# A nanobody against a Rhizobium histidine kinase

The target was a histidine kinase from Rhizobium, possibly a single domain of the protein. The site lay across helices, where a strip of valines, leucines and other nonpolar residues ran between charged side chains, several of them arginines.

Target sequence: MRQKTLQSTSAPEADTVTDRLVIASRYSECLRRLSRTAERVRHADLATVLMEVARCIDRMRDDIAVNDDGTEVLRRAARLIGTVERLVDREAKTSFLH

Starting nanobody sequence: QLQLVESGGGLVQPGGSLRLSCEASGFIGEFPLYYWYRQAPGKQRELVAFIFDGPGAPYADSVKGRFTISRDNAKNTVYLQMNSLRPEDTAIYYCVTLPVESKSLFFYWGKGTPVTVSS

Residues are numbered sequentially along each chain, without an antibody numbering scheme. Nothing was measured: the structures were computed, and the effect of each mutation was inferred from those predictions. Each step mutated the running best, initially the starting nanobody.

## CDR2 and the middle of the site

The first step combined Phe52 to Arg, Asp53 to Leu and Leu105 to Ser. Phe52 had rested against target Val53, Ile57, Arg76 and Ala77, and Asp53 had formed a salt bridge with target Arg76. Leu105, in CDR3, had lain on a target patch that included Leu46 and Leu87. The mutations made predicted binding weaker. No reliable pose emerged, but the loss of two nonpolar side chains and a charge pair offered several possible causes.

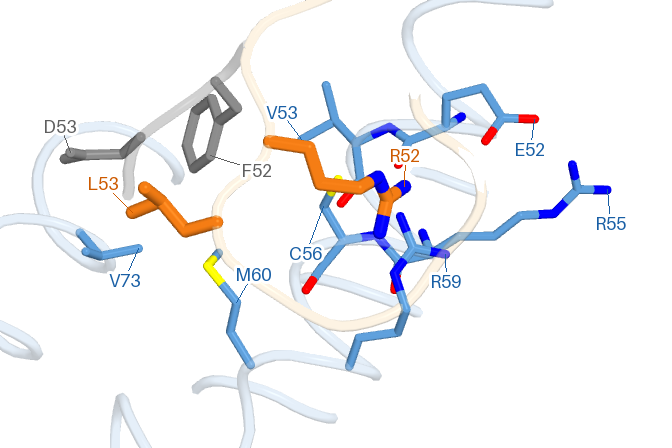
Phe52 to Arg and Asp53 to Leu, laid onto the earlier pose near target Val53, Arg59 and Val73, with old side chains gray, new ones orange and target residues blue. Each close-up shows one of several predicted models, with close polar atoms joined by dashes; the text goes by what most predictions agree on, which may be fewer bonds.

Next came Glu30 to Gly, Phe52 to Leu and Lys103 to Val. Glu30 had paired with target Arg75 while lying near the like charge of target Glu72, and Lys103 had only grazed target Leu87 and Arg90. Adding these mutations was expected to weaken binding. The variant could not be placed with confidence, and no single mutation could be blamed.

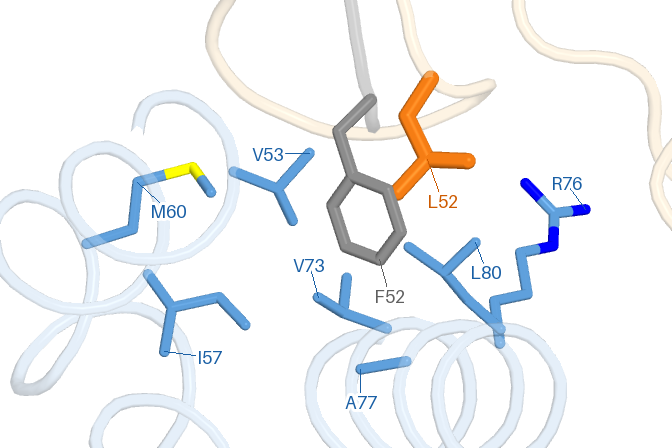
Phe52 to Leu among target Val53, Ile57, Arg76 and Ala77.

The third step joined Glu30 to Asp and Phe52 to Asp with Phe107 to Trp, at a CDR3 position that had covered target Asp45, Leu46 and Val49. Computed binding went down, and the pose was uncertain. A carboxylate would be costly to bury where Phe52 had been, although the shorter acid at 30 or the larger ring at 107 might also have contributed.

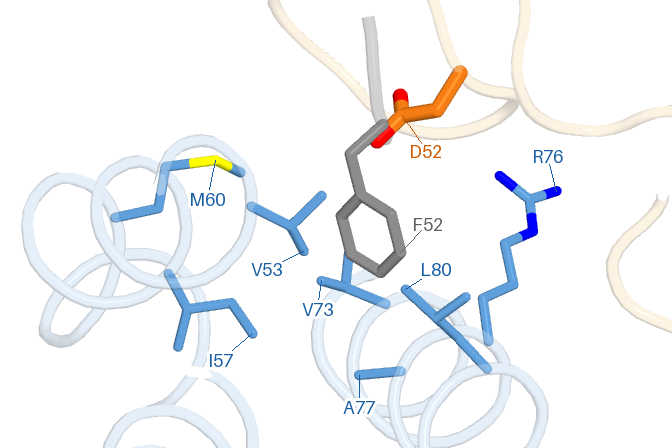
Phe52 to Asp beside target Val53, Ile57, Val73 and Ala77.

Phe52 to Leu then returned with Phe31 to Asp and Val100 to Ile. Phe31 had brushed target Arg76, while Val100 had leaned on target Arg79 and made a backbone hydrogen bond to target Thr83. Against the running best, the predicted outcome was a wash, and the mutations were not kept. There was no dependable pose to explain this, but leucine at 52 appeared tolerable in some company.

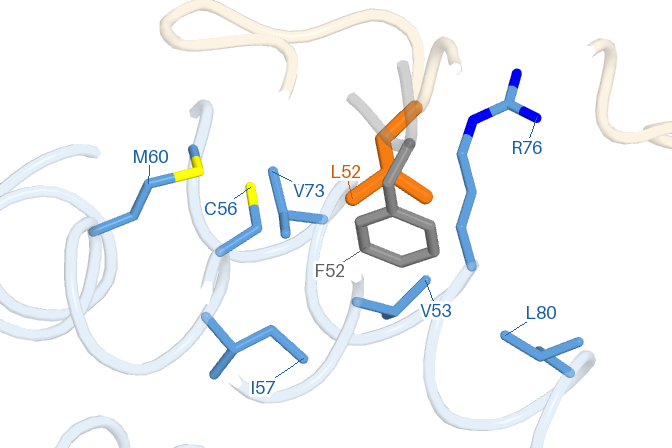
Phe52 to Leu with target Val53, Cys56, Met60 and Leu80.

The fifth step brought Phe52 to Gln, Glu101 to Asp and Ser104 to Thr. In CDR3, Glu101 had formed a salt bridge with target Arg79, and Ser104 had just reached target Leu87. Together they made modelled binding weaker and left the pose unresolved. A polar amide was plausibly a poor substitute for a ring among nonpolar neighbours.

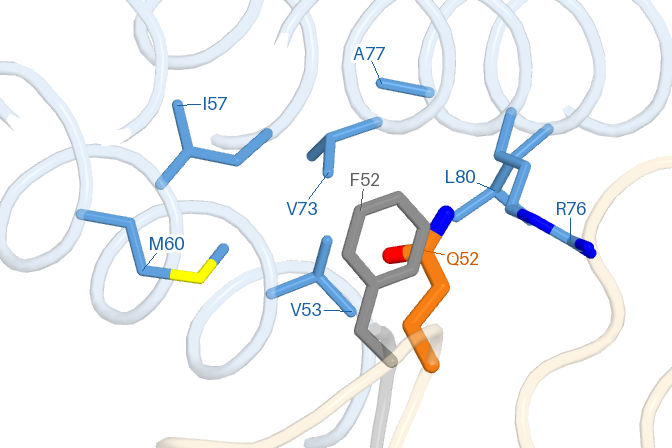
Phe52 to Gln, laid onto the earlier pose near target Val53, Ile57 and Arg76.

Phe52 to Gln was also tried with Glu101 to Ser and Phe107 to Thr, removing the acid opposite target Arg79 and the ring over target Leu46 and Val49. This combination was expected to loosen binding. No trustworthy placement was found, though giving up two aromatic side chains probably sacrificed buried surface.

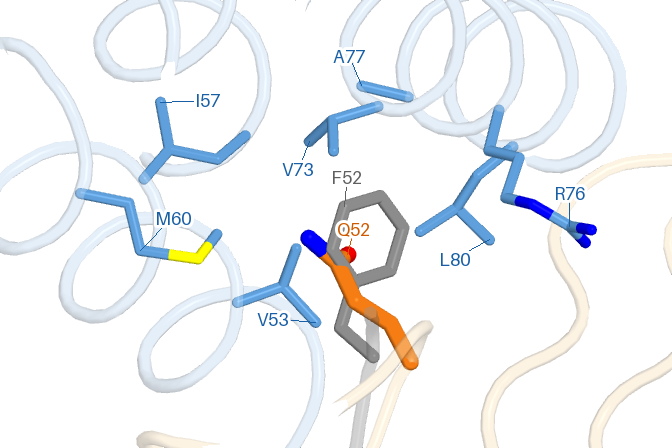
Phe52 to Gln, superimposed on the earlier pose beside target Val73, Ala77 and Leu80.

## The edges of CDR2 and CDR3

The seventh step combined Pro55 to Leu, Val100 to Ile and Lys103 to Ser. Pro55 had scarcely reached target Met60, Val100 had met target Arg79 and Thr83, and Lys103 had skimmed target Leu87 and Arg90. Predicted binding went up, and this variant became the running best.

Leu55 now packed against target Met60, Ile100 made only light contacts, and Ser103 had no steady partner. Binder Arg71 also no longer lay close to the like charge of target Arg76, while binder Leu105 lost target His43. Added nonpolar contact and reduced repulsion were plausible reasons for the gain, but the three mutations were never separated.

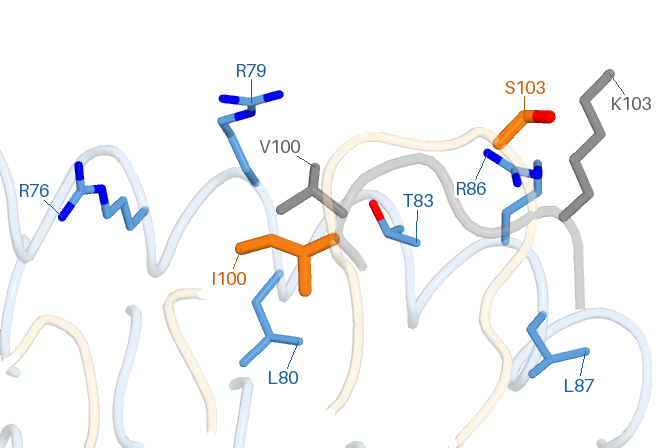
Val100 to Ile and Lys103 to Ser along target Arg79, Leu80, Thr83 and Leu87.

Gly56 to Met, Glu101 to Asp and Ser102 to Leu followed. Gly56 had lightly touched target Cys56 and Met60, Glu101 had paired with target Arg79, and Ser102 had lacked a stable contact. Relative to the running best, the computed outcome was a loss. Met56 only grazed target Cys56, Asp101 lost the salt bridge, and Leu102 brushed target Thr83 and Arg86. The larger side chains apparently found little to pack against.

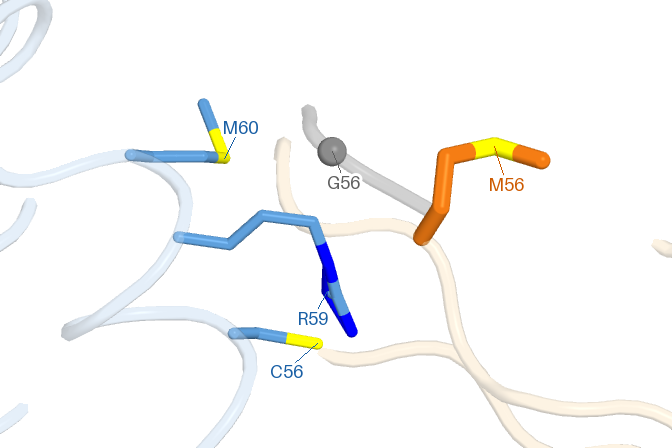
Gly56 to Met near target Cys56, Arg59 and Met60.

## The nonpolar strip and its charged rim

Leu33 to Ile altered a CDR1 residue that had sat on target Val49 and Leu80. It made no appreciable difference to predicted binding and was not retained. Ile33 kept both contacts and added target Val53, suggesting that either isomer filled the space adequately.

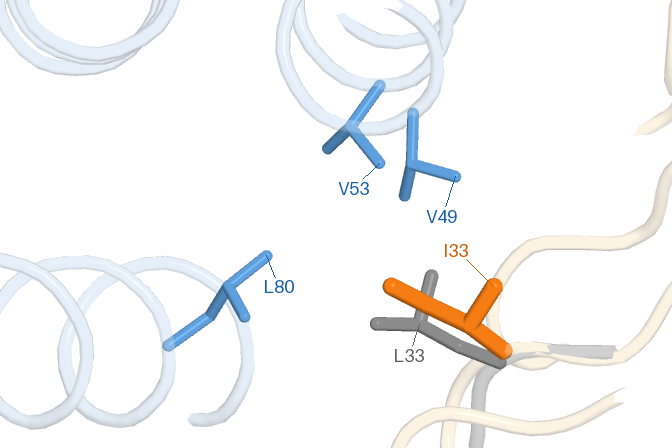
Leu33 to Ile against target Val49, Val53 and Leu80.

Leu105 to Asn put a polar side chain of similar size where leucine had met target Leu46 and Leu87. The mutation was expected to make binding weaker. Although the pose was uncertain, the likely cost lay in pulling an amide out of water to face side chains that offered no hydrogen bonds.

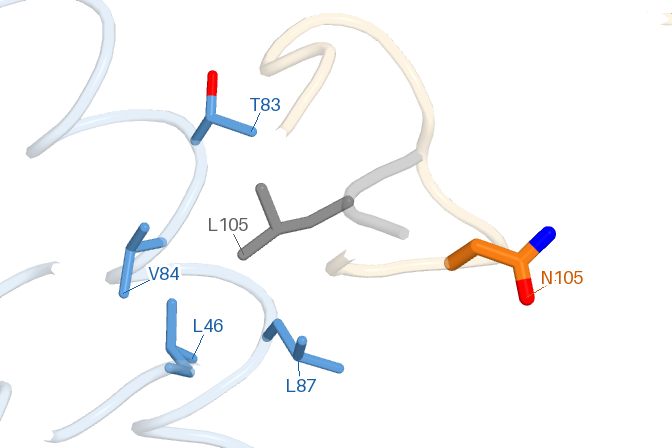
Leu105 to Asn, laid onto the earlier pose by target Leu46, Thr83, Val84 and Leu87.

Phe50 to Arg replaced a CDR2 ring that had lain against target Glu52 and Val53. Modelled binding fell, and no convincing pose remained. Arginine could in principle have paired with that glutamate, but the ring's flat, nonpolar surface seemed to matter more.

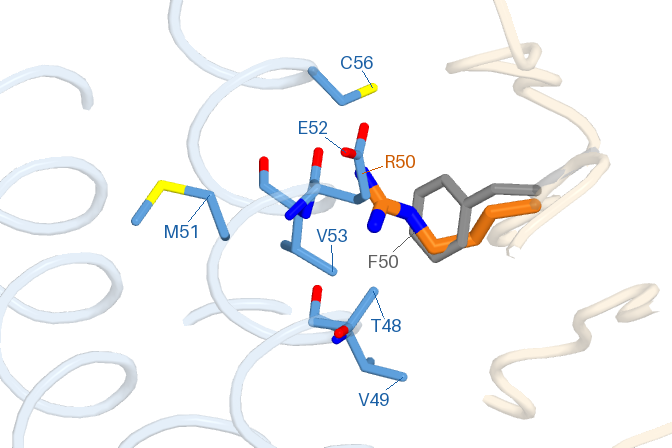
Phe50 to Arg, laid onto the earlier pose near target Val49, Glu52, Val53 and Cys56.

Glu101 to Thr removed the binder's salt bridge to target Arg79, this time with no other mutation. Compared with the running best, the predicted result was a wash, and glutamate stayed. Thr101 had no lasting contact, so the bridge probably contributed little, as is common for charge pairs exposed to water. Its loss alone was therefore unlikely to explain the eighth step.

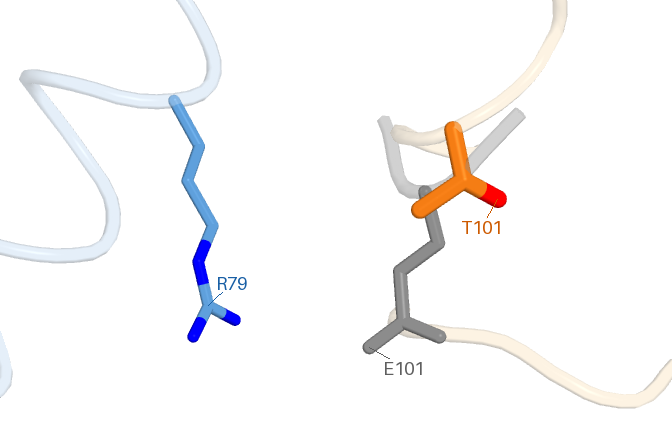
Glu101 to Thr opposite target Arg79.

Phe52 to Tyr added a hydroxyl to the ring that had contacted target Val53, Arg76 and Ala77. This made computed binding weaker. Tyr52 hydrogen-bonded to the backbone of target Arg76 and lay against Leu80, giving up the former packing, while binder Asp53 ceased to pack against that arginine. Accommodating the hydroxyl apparently cost more than its hydrogen bond returned.

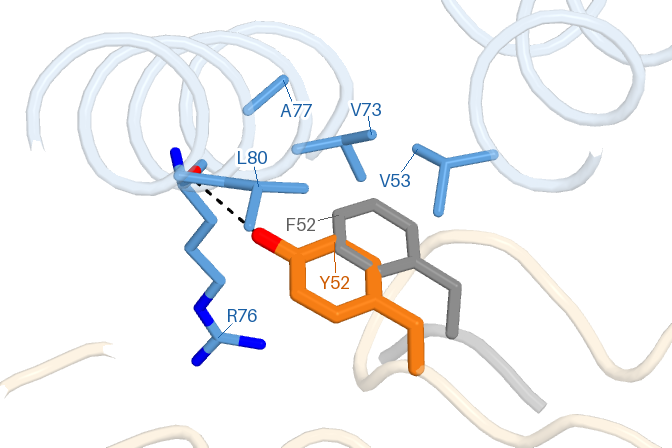
Phe52 to Tyr among target Val53, Arg76, Ala77 and Leu80.

## Loop backbones and neighbouring side chains

Gly56 to Ile placed a branched side chain where glycine had made only glancing contact with target Cys56 and Met60. Adding it was expected to make binding far tighter, and the variant became the running best.

Ile56 formed a backbone hydrogen bond to target Arg59. Nearby, binder Phe52 gained target Cys56 and binder Asp53 gained target Val73, although binder Leu33 lost target Leu80. Isoleucine branches next to the backbone and restricts it more than glycine or methionine does, so it may have held CDR2 in a shape that suited the helices. The earlier Met56 had arrived with other mutations, which limited that comparison.

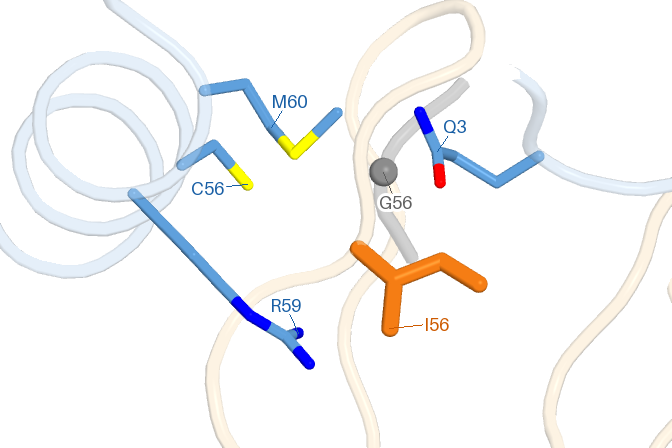
Gly56 to Ile beside target Cys56, Arg59 and Met60.

Leu98 to His changed a CDR3 residue that had only skimmed target Val49 and Leu80. Predicted binding dropped sharply. The nanobody shifted and His98 settled against target Leu87, while the binder lost Glu30's salt bridge to target Arg76, Leu33's contact with target Val49 and Phe50's with target Glu52. Despite its slight contacts, leucine may have supported the seating of the loops.

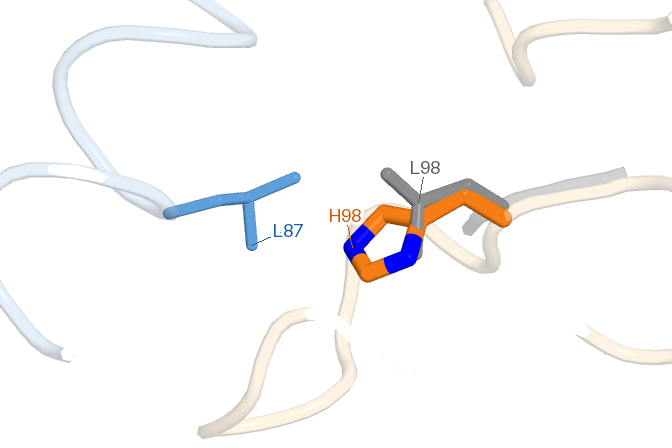
Leu98 to His near target Leu87, with the old binder laid onto the new pose.

The next step combined Phe52 to Leu, Gly54 to Pro and Ala57 to Pro. Phe52 had been surrounded by target Val53, Cys56, Val73, Arg76 and Ala77. Gly54 had lacked a steady partner, and Ala57 had brushed target Glu52, Cys56 and Arg59. Against the running best, the modelled outcome was a large loss. In a displaced pose, Leu52 met target Leu80, and binder Phe50 and Leu55 both left target Cys56. The prolines may have distorted CDR2, but their effect could not be separated from removal of the ring.

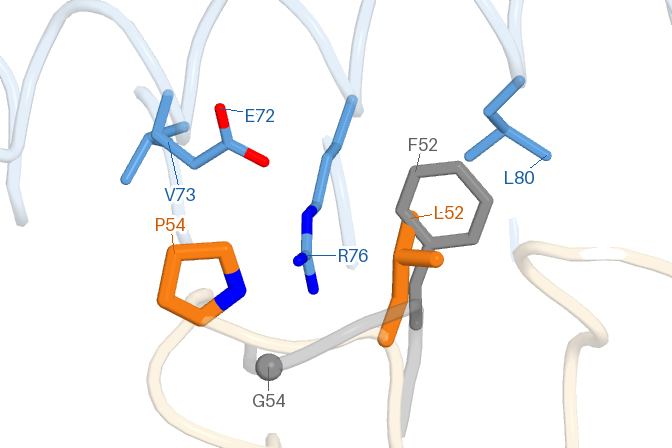
Phe52 to Leu and Gly54 to Pro near target Val73, Arg76 and Leu80, with the old binder laid onto the new pose.

Pro58 to Gly removed a rigid CDR2 residue that had rested on target Arg59. It made predicted binding much weaker. Gly58 held no contact, and the nanobody moved: its framework Tyr37 gained a hydrogen bond to target Asp45, but its Phe50 and Phe52 lost target Cys56. Proline had probably supplied both packing and backbone restraint.

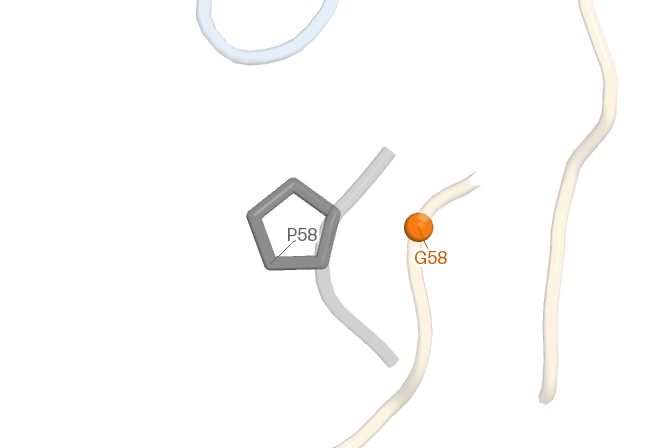
Pro58 to Gly, with the old binder laid onto the new pose and no target residue near enough to draw.

## CDR1 and contacts across the site

Leu33 to Val, Asp53 to Lys and Leu105 to Met altered all three loops. Leu33 had touched target Val49, Asp53 had lain against target Val73 and paired with Arg76, and Leu105 had nestled among target Leu46, Thr83, Val84 and Leu87. These mutations were expected to weaken binding greatly. No reliable pose was available. Placing lysine opposite an arginine was a natural suspect, though it was never tested alone.

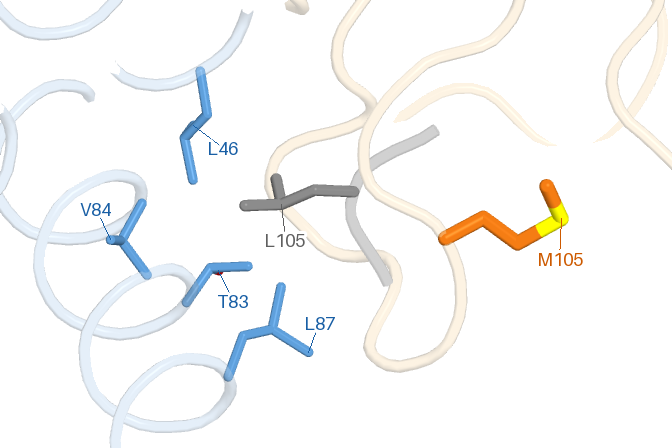
Leu105 to Met among target Leu46, Thr83, Val84 and Leu87.

Leu33 to Glu introduced a charge where leucine had covered target Val49. Computed binding went down steeply, and the nanobody could not be placed confidently. Since isoleucine had been tolerated here, the likely problem was a carboxylate facing a nonpolar surface.

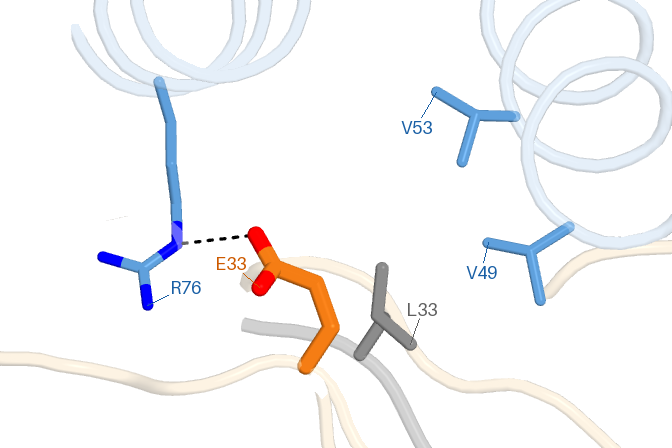
Leu33 to Glu near target Val49, Val53 and Arg76.

## The interface as a whole

The best design overall came from the fourteenth step and carried Pro55 to Leu, Gly56 to Ile, Val100 to Ile and Lys103 to Ser. Its interface was confidently modelled, and its predicted binding was far stronger than that of the starting nanobody.

Final sequence: QLQLVESGGGLVQPGGSLRLSCEASGFIGEFPLYYWYRQAPGKQRELVAFIFDGLIAPYADSVKGRFTISRDNAKNTVYLQMNSLRPEDTAIYYCVTLPIESSSLFFYWGKGTPVTVSS

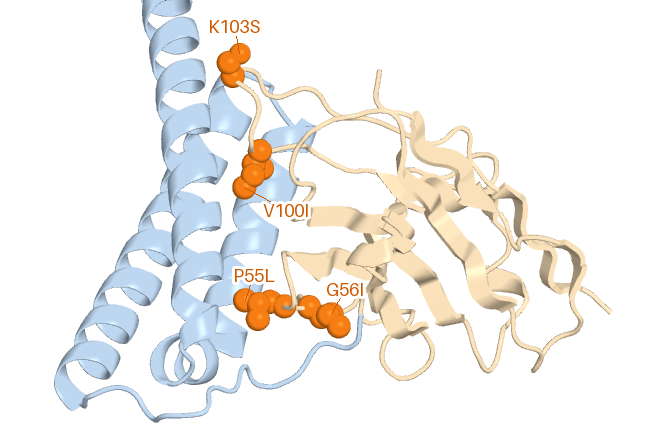
The whole final complex, with the target pale blue, the binder pale orange and side chains that differ from the start as orange spheres.

The predictions favored a binder that covered the target's nonpolar strip with nonpolar side chains. Binder Phe50 and Phe52 lay over target Val53 and Cys56, binder Leu33, Tyr35 and Phe107 gathered around target Val49, and binder Leu105 spanned target Leu46 and Leu87. Either leucine or isoleucine served at 33. Binder Leu55 and Ile100 extended the cover to target Met60 and Leu80, though neither was tested alone.

They also favored isoleucine at 56 and proline at 58, beside target Arg59, probably because these residues shaped CDR2. Binder acids at 30, 53 and 101 faced the target's arginines, although the one at 101 appeared dispensable. The changes to avoid were a charge at 33 or 50, a polar group at 52 or 105, histidine at 98 and glycine at 58. On the weaker evidence of combined mutations, the predictions also disfavored lysine at 53 and prolines at 54 and 57.